# Fitting a minibinder to a Cytophagales ferredoxin

This site on a ferredoxin from Cytophagales poses a problem of mixed chemistry: a binder must cover hydrophobic side chains while accommodating nearby glutamates, histidines and exposed backbone. Every structure and outcome here comes from computation rather than an assay.

Target sequence: MGKDLTKVDKVILMCSGYTCTKKGSEEHILALRACIKDNALEDKVHTIKTLCMGQCESGPTLQVYPEGIWYKEMTIERAKSVITSHVMKGQLLDNILFKEGDAVMHPAEDLSSKTKK

The starting binder, a helical 67-residue protein and the first lead: SRYRRILRILQTGEPSREEYVEIARQLMEAARRKREPSAYQLARHLLINGQVDLAALVVIARALRKS

Modelled complex:
């Protein structure tokens, strides 16, 4: 089933690295995706599993874009609330690790040498 | 504009991996110039981890077009 990319509004990155998986990330990832489906948001909300993103000690972590909000200590209930509160109502949860608005933007002069081709 | 062209390529054009990487790099640099750290970090994440995700680039491009 192809996704209609003209409809996508948000991307959610979900840490599935080793530390977050040991803290139960698979359970809340499944709950998040089920909640997206139950609310008919499959075309609007895109999800990506990622490896460790450097914050696994605060894990399990989850990020919502374009807002750039990082959530810490994710649970099944918080995953559902990301959909029902943050995505659907614009109301952020209280477990914010940080917002990307405070992030340092490094020069990216040659990032291609750091990725596999 | 360039965002409309980029969105057309992403949404309909099935870019090659080389085209994808170039678009991601252009969007990351545009985000830096426009001081849009959320778009910048998402684009950077995709490039550093070698992730191919057209929907993510669409979200980035739309965010940058609106800013």
């Amino acid at each position: 089933m192809g996704k209609d990319l003209t409809k996508v509004d948000k991307v959610i990155l979900m840490c599935s690295g080793y530390t977050c998986t040991k803290k139960g990330s698979e359970e809340h990832i499944l709950a998040l995706r089920a909640c997206i489906k139950d609310n008919a948001l499959e075309d609007k909300v895109h999800t990506i599993k990622t490896l460790c993103m450097g914050q696994c000690e605060s894990g399990p972590t989850l990020q919502v874009y374009p807002e750039g909000i990082w959530y810490k200590e994710m649970t099944i209930e918080r995953a559902k609330s990301v959909i029902t509160s943050h995505v659907m109502k614009g109301q952020l949860l209280d477990n914010i690790l940080f917002k990307e608005g405070d992030a340092v933007m490094h020069p990216a002069e040659d990032l291609s040498s750091k990725t596999k081709k | 504009s360039r965002y409309r062209r980029i969105l057309r390529i992403l949404q309909t054009g099935e870019p090659s991996r080389e085209e994808y990487v170039e678009i991601a790099r252009q969007l990351m640099e545009a985000a830096r110039r426009k001081r849009e750290p959320s778009a910048y970090q998402l684009a950077r994440h995709l490039l550093i981890n070698g992730q191919v995700d057209l929907a993510a680039l669409v979200v980035i491009a739309r965010a940058l077009r609106k800013s």

## Arginine 62 to glutamate

Problem: Binder Arg62, in helix 4, hydrogen-bonds to the backbone of target Thr6 and Val8. What does reversing its charge do?

Solution: Predicted affinity falls. Glu62 finds no lasting contact, probably because it cannot donate hydrogen bonds to backbone carbonyls.

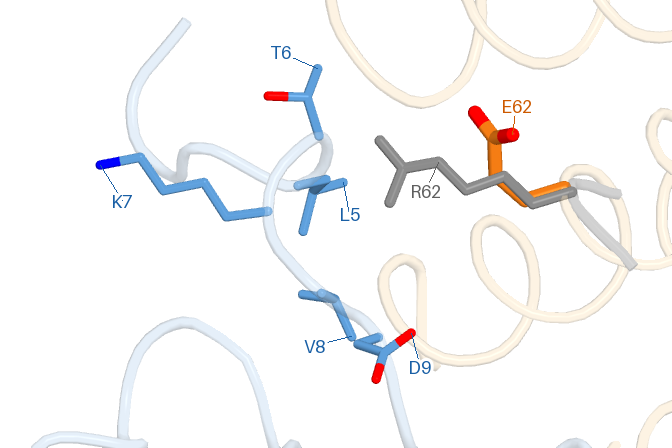
Arginine 62 (gray, old) to glutamate (orange, new), with target residues Leu5 to Asp9 in blue. Throughout, dashed lines are the polar contacts of just the one model drawn; the text follows the consensus of the predictions, so the two can differ.

## Serine 38 to histidine

Problem: Binder Ser38, in helix 3, touches target Tyr65 and hydrogen-bonds to the backbone of Pro66 and Glu67. How does histidine compare?

Solution: Predicted binding is weaker. His38 bonds to the target's Glu67 and Gly101 backbone, but binder Pro37 loses target Glu100, suggesting crowding.

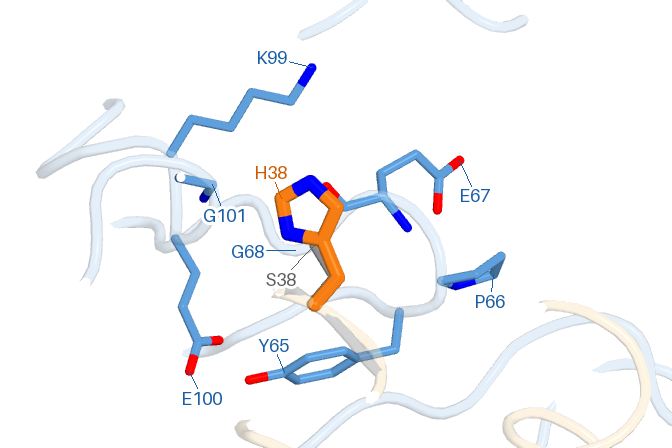
Serine 38 to histidine, near target Glu67 and Gly101.

## Aspartate 53 to glycine

Problem: Binder Asp53, in the loop before helix 4, hydrogen-bonds to target His46 and rests against Ile48. What happens without its side chain?

Solution: Predicted affinity falls sharply, and the binder cannot be placed reliably. Glycine removes the hydrogen-bonding group and may also loosen the loop.

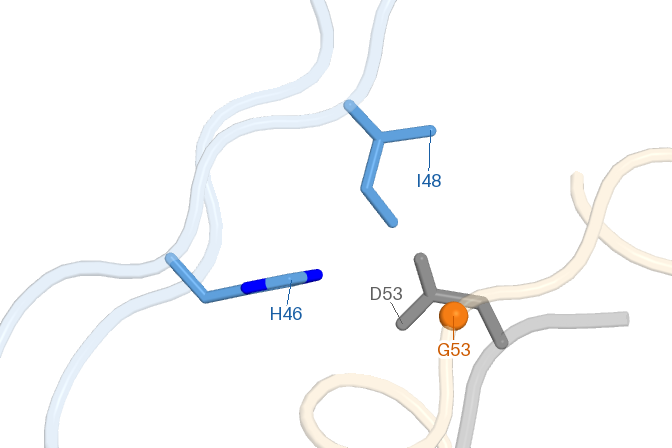
Aspartate 53 to glycine, beside target His46 and Ile48.

## Arginine 25 to lysine

Problem: Binder Arg25, in helix 2, only grazes target Ser112. Does the choice of cation matter?

Solution: Predicted affinity holds steady. Lys25 has no consistent partner, and there was apparently little to lose.

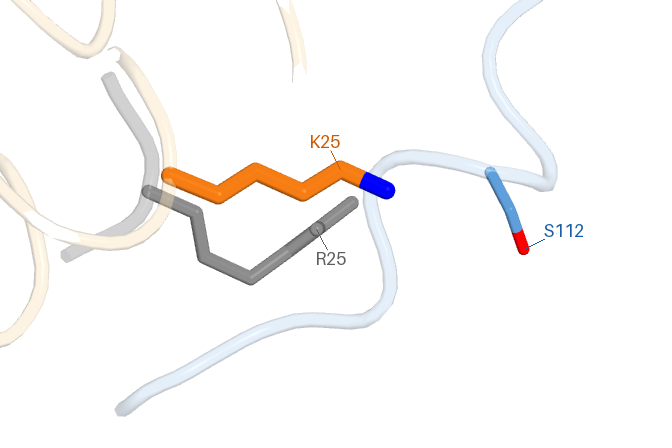
Arginine 25 to lysine, near target Ser112.

## Proline 37 to glutamate

Problem: Binder Pro37, early in helix 3, lies against target Glu100, Gly101 and Met105. How does an acid fare here?

Solution: The mutation is predicted to weaken binding. Glu37 hydrogen-bonds to target His106 but abandons proline's partners, a seemingly poor trade.

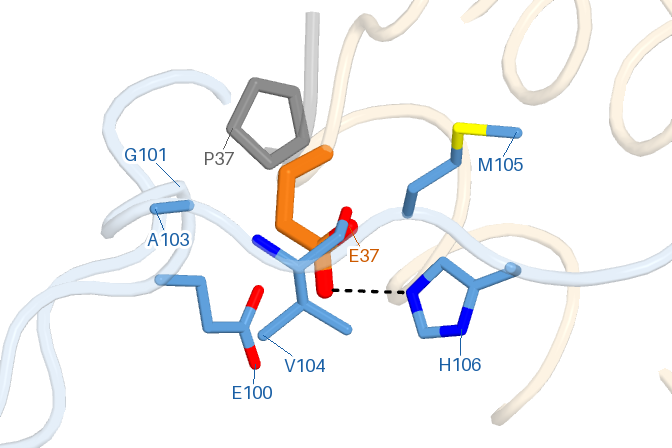
Proline 37 to glutamate, near target Met105 and His106.

## Glutamine 11 to methionine

Problem: Binder Gln11, in helix 1, touches target Leu5 and Thr6. What does a nonpolar replacement do?

Solution: Predicted binding is essentially unchanged. Met11 retains only Thr6, suggesting that this edge contact is undemanding.

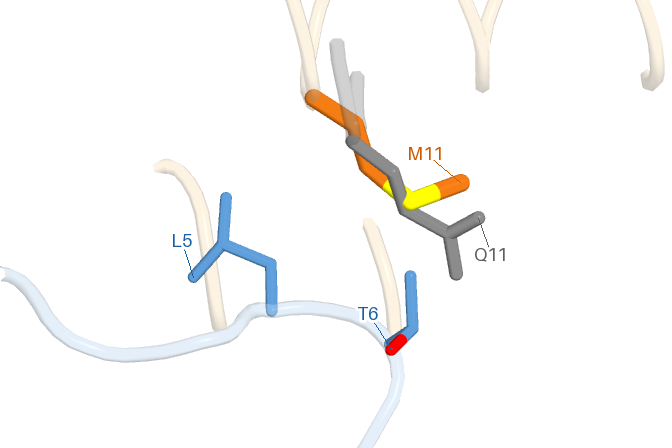
Glutamine 11 to methionine, beside target Leu5 and Thr6.

## Glutamine 41 to tyrosine

Problem: Binder Gln41, in helix 3, leans on target Glu100. How does an aromatic ring compare?

Solution: Predicted affinity rises, and this variant becomes the current lead. Tyr41 keeps Glu100 and hydrogen-bonds to target His106, so a broad ring with a polar tip seems to suit this spot. Binder Arg25 and Tyr40 also gain hydrogen bonds, to target Thr115 and Glu109 respectively.

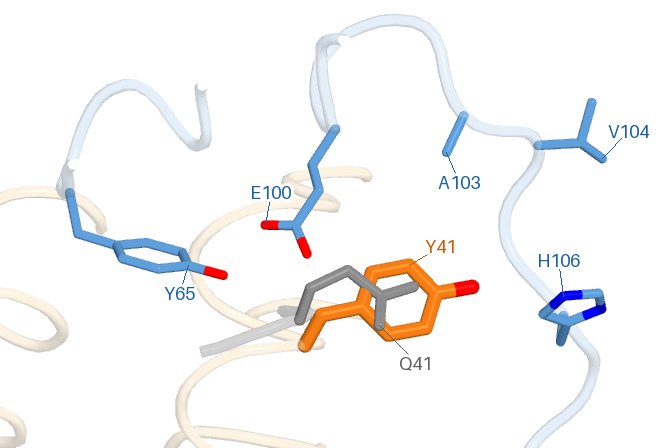
Glutamine 41 to tyrosine, near target Glu100 and His106.

## Proline 37 to tyrosine

Problem: In the current lead, binder Pro37 still meets target Glu100, Gly101 and Met105. What does tyrosine do here?

Solution: Binding is predicted to weaken. Tyr37 contacts target Gly101 and Ala103, while the binder shifts and its Met28 loses target Leu111. The larger ring may force the move.

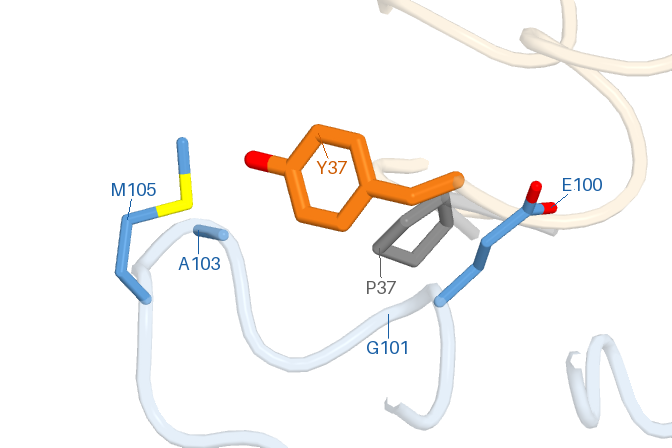
Proline 37 to tyrosine, near target Gly101 and Ala103.

## Serine 38 to glutamate

Problem: Binder Ser38 now touches target Tyr65 and bonds to the Glu67 backbone. What follows from a longer, charged side chain?

Solution: Predicted binding is much weaker. Glu38 presses against target Pro66, Glu67 and Gly68 without that hydrogen bond. Bulk and repulsion from nearby target glutamates probably both contribute.

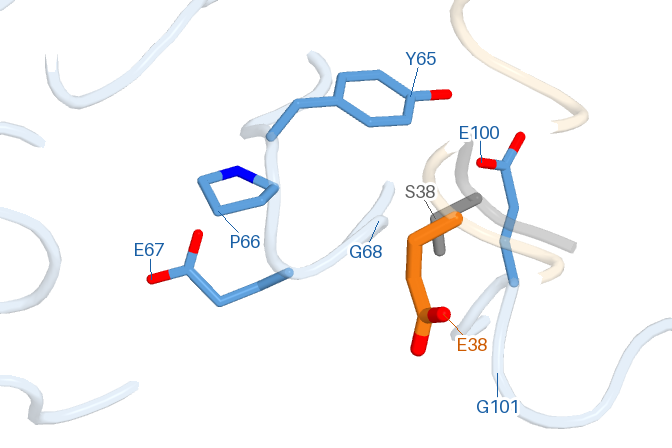
Serine 38 to glutamate, near target Glu67 and Glu100.

## Glutamate 22 to arginine

Problem: Binder Glu22, in helix 2, has no regular contact with the target. Does its charge matter?

Solution: Predicted affinity stays about level. Arg22 also lacks a partner, as expected away from the interface.

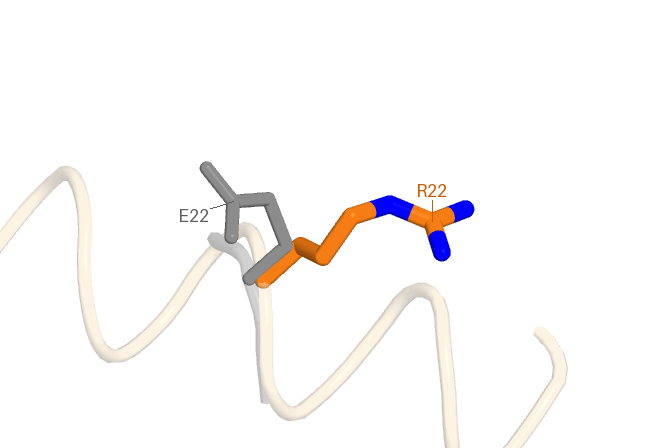
Glutamate 22 to arginine, with no target residue close enough to draw.

## Proline 37 to isoleucine

Problem: Can isoleucine stand in for binder Pro37 against target Glu100, Gly101 and Met105?

Solution: Predicted affinity falls. Ile37 keeps those same partners, so its contacts do not explain the loss. Since glutamate and tyrosine also fall short, proline's compact ring and constrained backbone may be what counts.

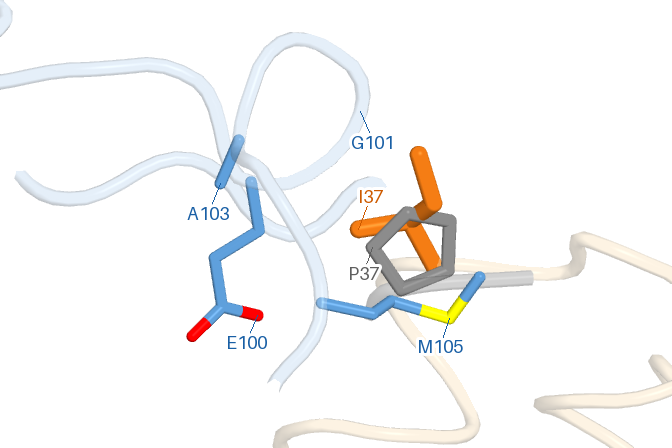
Proline 37 to isoleucine, near target Glu100, Gly101 and Met105.

## Leucine 54 to proline

Problem: Binder Leu54 opens helix 4 and rests on target Leu5. What does proline do in its place?

Solution: It is predicted to strengthen binding, and the current lead now carries Tyr41 and Pro54. Pro54 merely brushes Leu5, so contacts do not account for the gain. Proline often suits a helix's first turn and may steady this one.

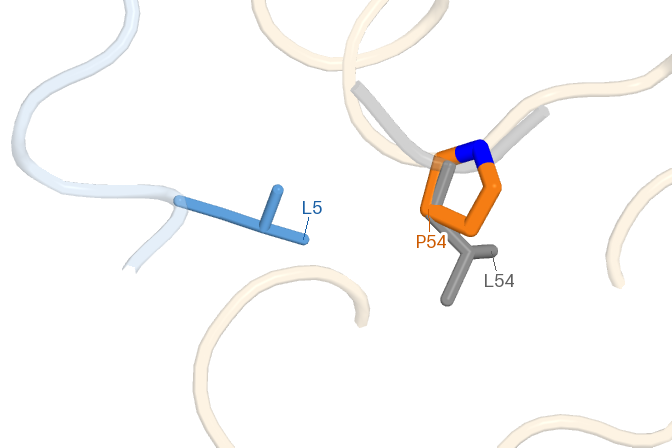
Leucine 54 to proline, beside target Leu5.

## Valine 59 to alanine

Problem: Binder Val59, in helix 4, sits against target Lys10, Val11 and Pro66. What does trimming it do?

Solution: Predicted affinity drops steeply. Ala59 hardly reaches Val11, and binder Ala55 loses target Val8. Valine's branches probably fill a hydrophobic space that alanine leaves empty.

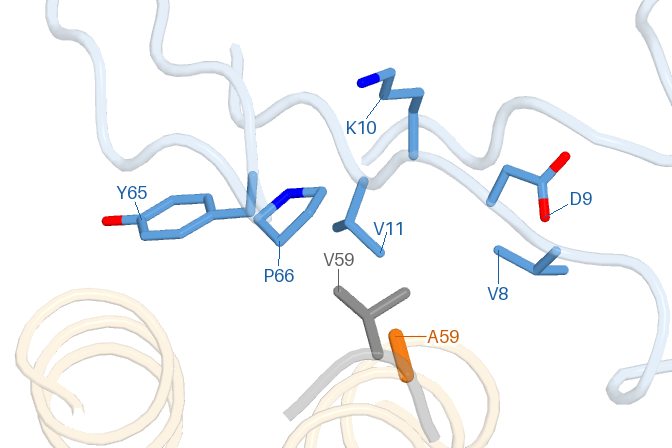
Valine 59 to alanine, near target Lys10, Val11 and Pro66.

## Arginine 25 to tyrosine

Problem: Binder Arg25 is again just skimming target Ser112. How does a ring compare?

Solution: Predicted binding is about the same, although Tyr25 covers target Leu111 and bonds to the Ser112 backbone. As with lysine, this peripheral position seems to matter little.

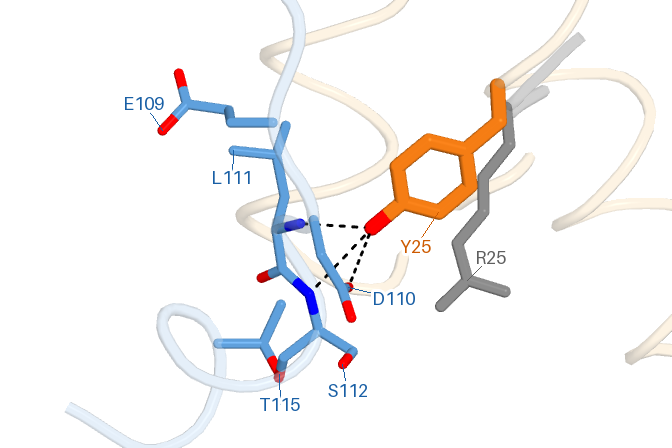
Arginine 25 to tyrosine, near target Leu111 and Ser112.

## Alanine 55 to isoleucine

Problem: Binder Ala55, in helix 4, nestles against target Val8 and His46. What does extra hydrophobic bulk do?

Solution: It is predicted to weaken binding greatly. Ile55 adds target Leu5, but binder Gln11 and Val59 lose target Thr6 and Lys10 respectively. It may wedge the surfaces apart.

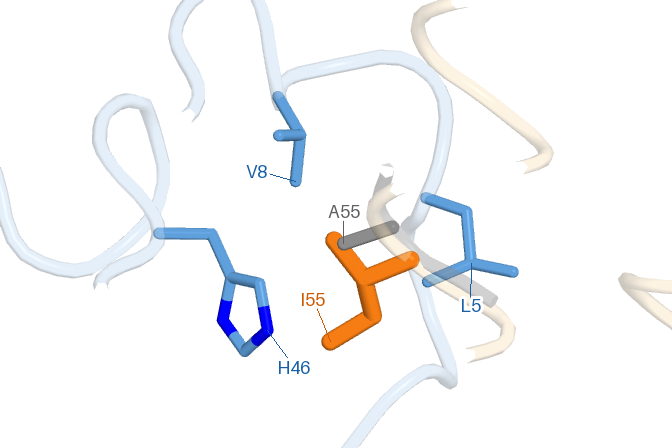
Alanine 55 to isoleucine, near target Leu5, Val8 and His46.

## Asparagine 49 to glutamine

Problem: Binder Asn49, late in helix 3, makes only glancing contact with target Lys116. What does a longer amide change?

Solution: Predicted binding is stronger, so Gln49 joins Tyr41 and Pro54 in the current lead. It hydrogen-bonds to the backbone of target Leu51 and Cys52 and lies against Leu51 and Met53. The extra methylene likely brings this loop within reach.

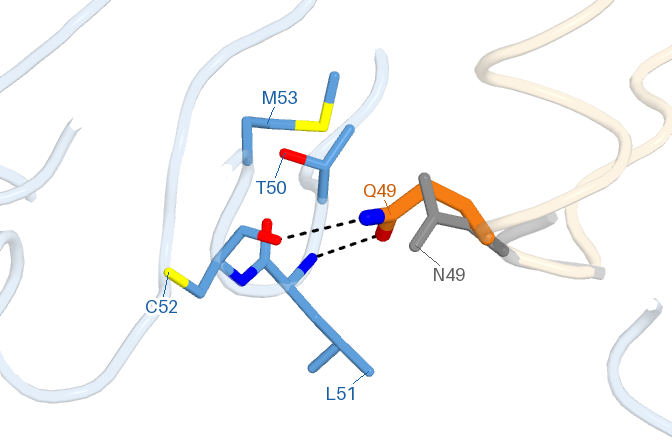
Asparagine 49 to glutamine, near target Leu51, Cys52 and Met53.

## Serine 38 to alanine

Problem: Binder Ser38 now bonds to the backbone of target Glu67 and Gly101. What is its hydroxyl worth?

Solution: Predicted affinity scarcely moves, and serine stays. Ala38 only lightly touches its surroundings. Given the histidine and glutamate results, small size appears more important than hydrogen bonding.

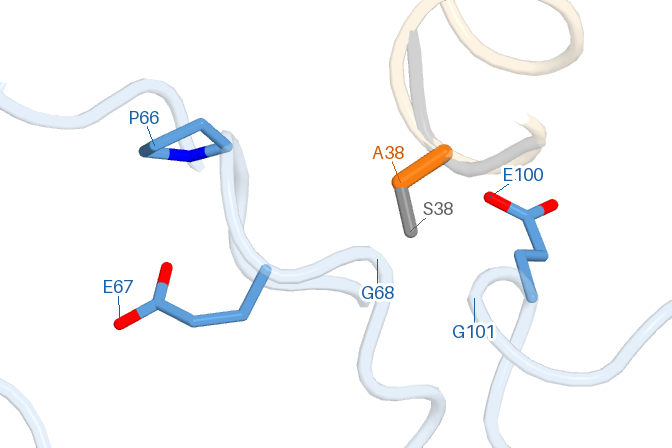
Serine 38 to alanine, near target Glu67 and Gly101.

## Leucine 42 to tyrosine

Problem: Binder Leu42, in helix 3, contacts target Leu13 and Tyr65. How does a larger side chain fare?

Solution: Predicted affinity falls a long way, and no dependable binding arrangement emerges. This hydrophobic patch may lack room for the ring and its hydroxyl.

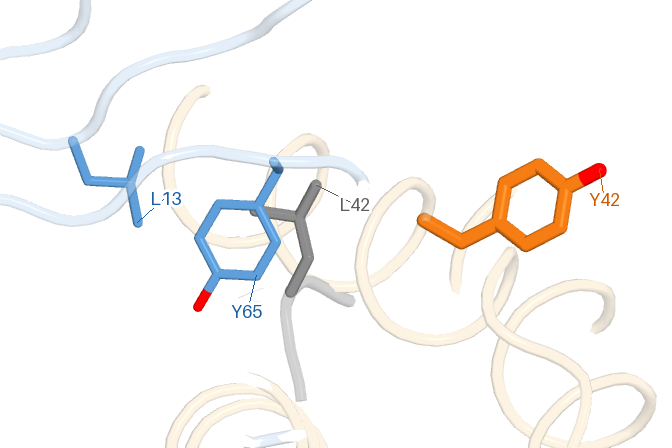
Leucine 42 to tyrosine, overlaid on the earlier design's pose beside target Leu13 and Tyr65.

## Leucine 47 to tryptophan

Problem: Binder Leu47, in helix 3, lies against target Leu111. What does an indole ring do here?

Solution: Predicted binding is far weaker. Trp47 holds no persistent contact, and binder Arg44 loses both target His106 and its salt bridge to Glu109. The ring may dislodge the target's C-terminal segment.

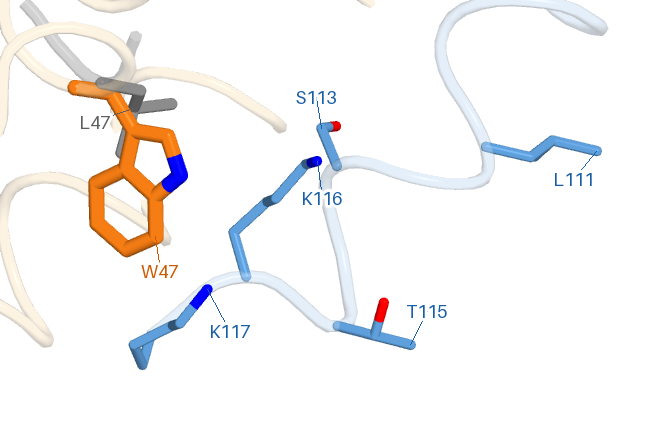
Leucine 47 to tryptophan, near target Leu111 and Thr115.

## What this target wants

The best design combines glutamine 41 to tyrosine, leucine 54 to proline and asparagine 49 to glutamine. Its predicted binding is much stronger than the starting binder's, with a confidently modelled interface.

Final sequence: SRYRRILRILQTGEPSREEYVEIARQLMEAARRKREPSAYYLARHLLIQGQVDPAALVVIARALRKS

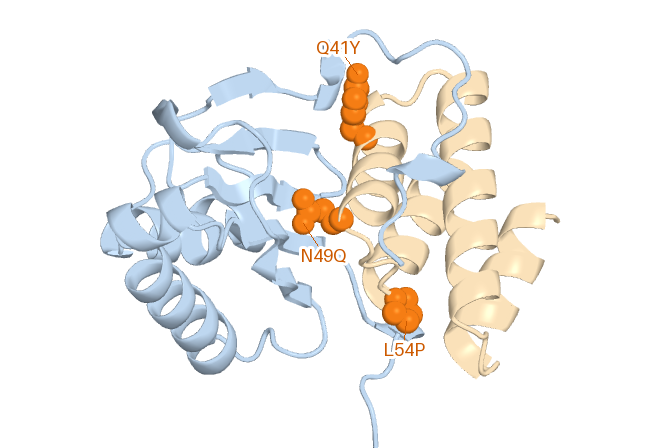
The final complex, with the target pale blue, the binder pale orange and the mutated side chains as orange spheres.

Binder helices 3 and 4 carry most of the interface. The predictions favor medium aliphatic side chains on the hydrophobic patches: Leu42 against target Leu13 and Tyr65, Leu47 against target Leu111, and Val59 against target Val11 and Pro66. They also favor small residues at binder positions 38 and 55, and proline at 37 and 54.

Among polar contacts, they favor binder Tyr41 near target Glu100 and His106, Asp53 paired with target His46, and Gln49 and Arg62 reaching the target's backbone. Binder positions 11, 22 and 25 tolerate the mutations tried.

The predictions argue against added bulk at binder positions 38, 42, 47 and 55, acids at 37, 38 and 62, and trimming Asp53 or Val59.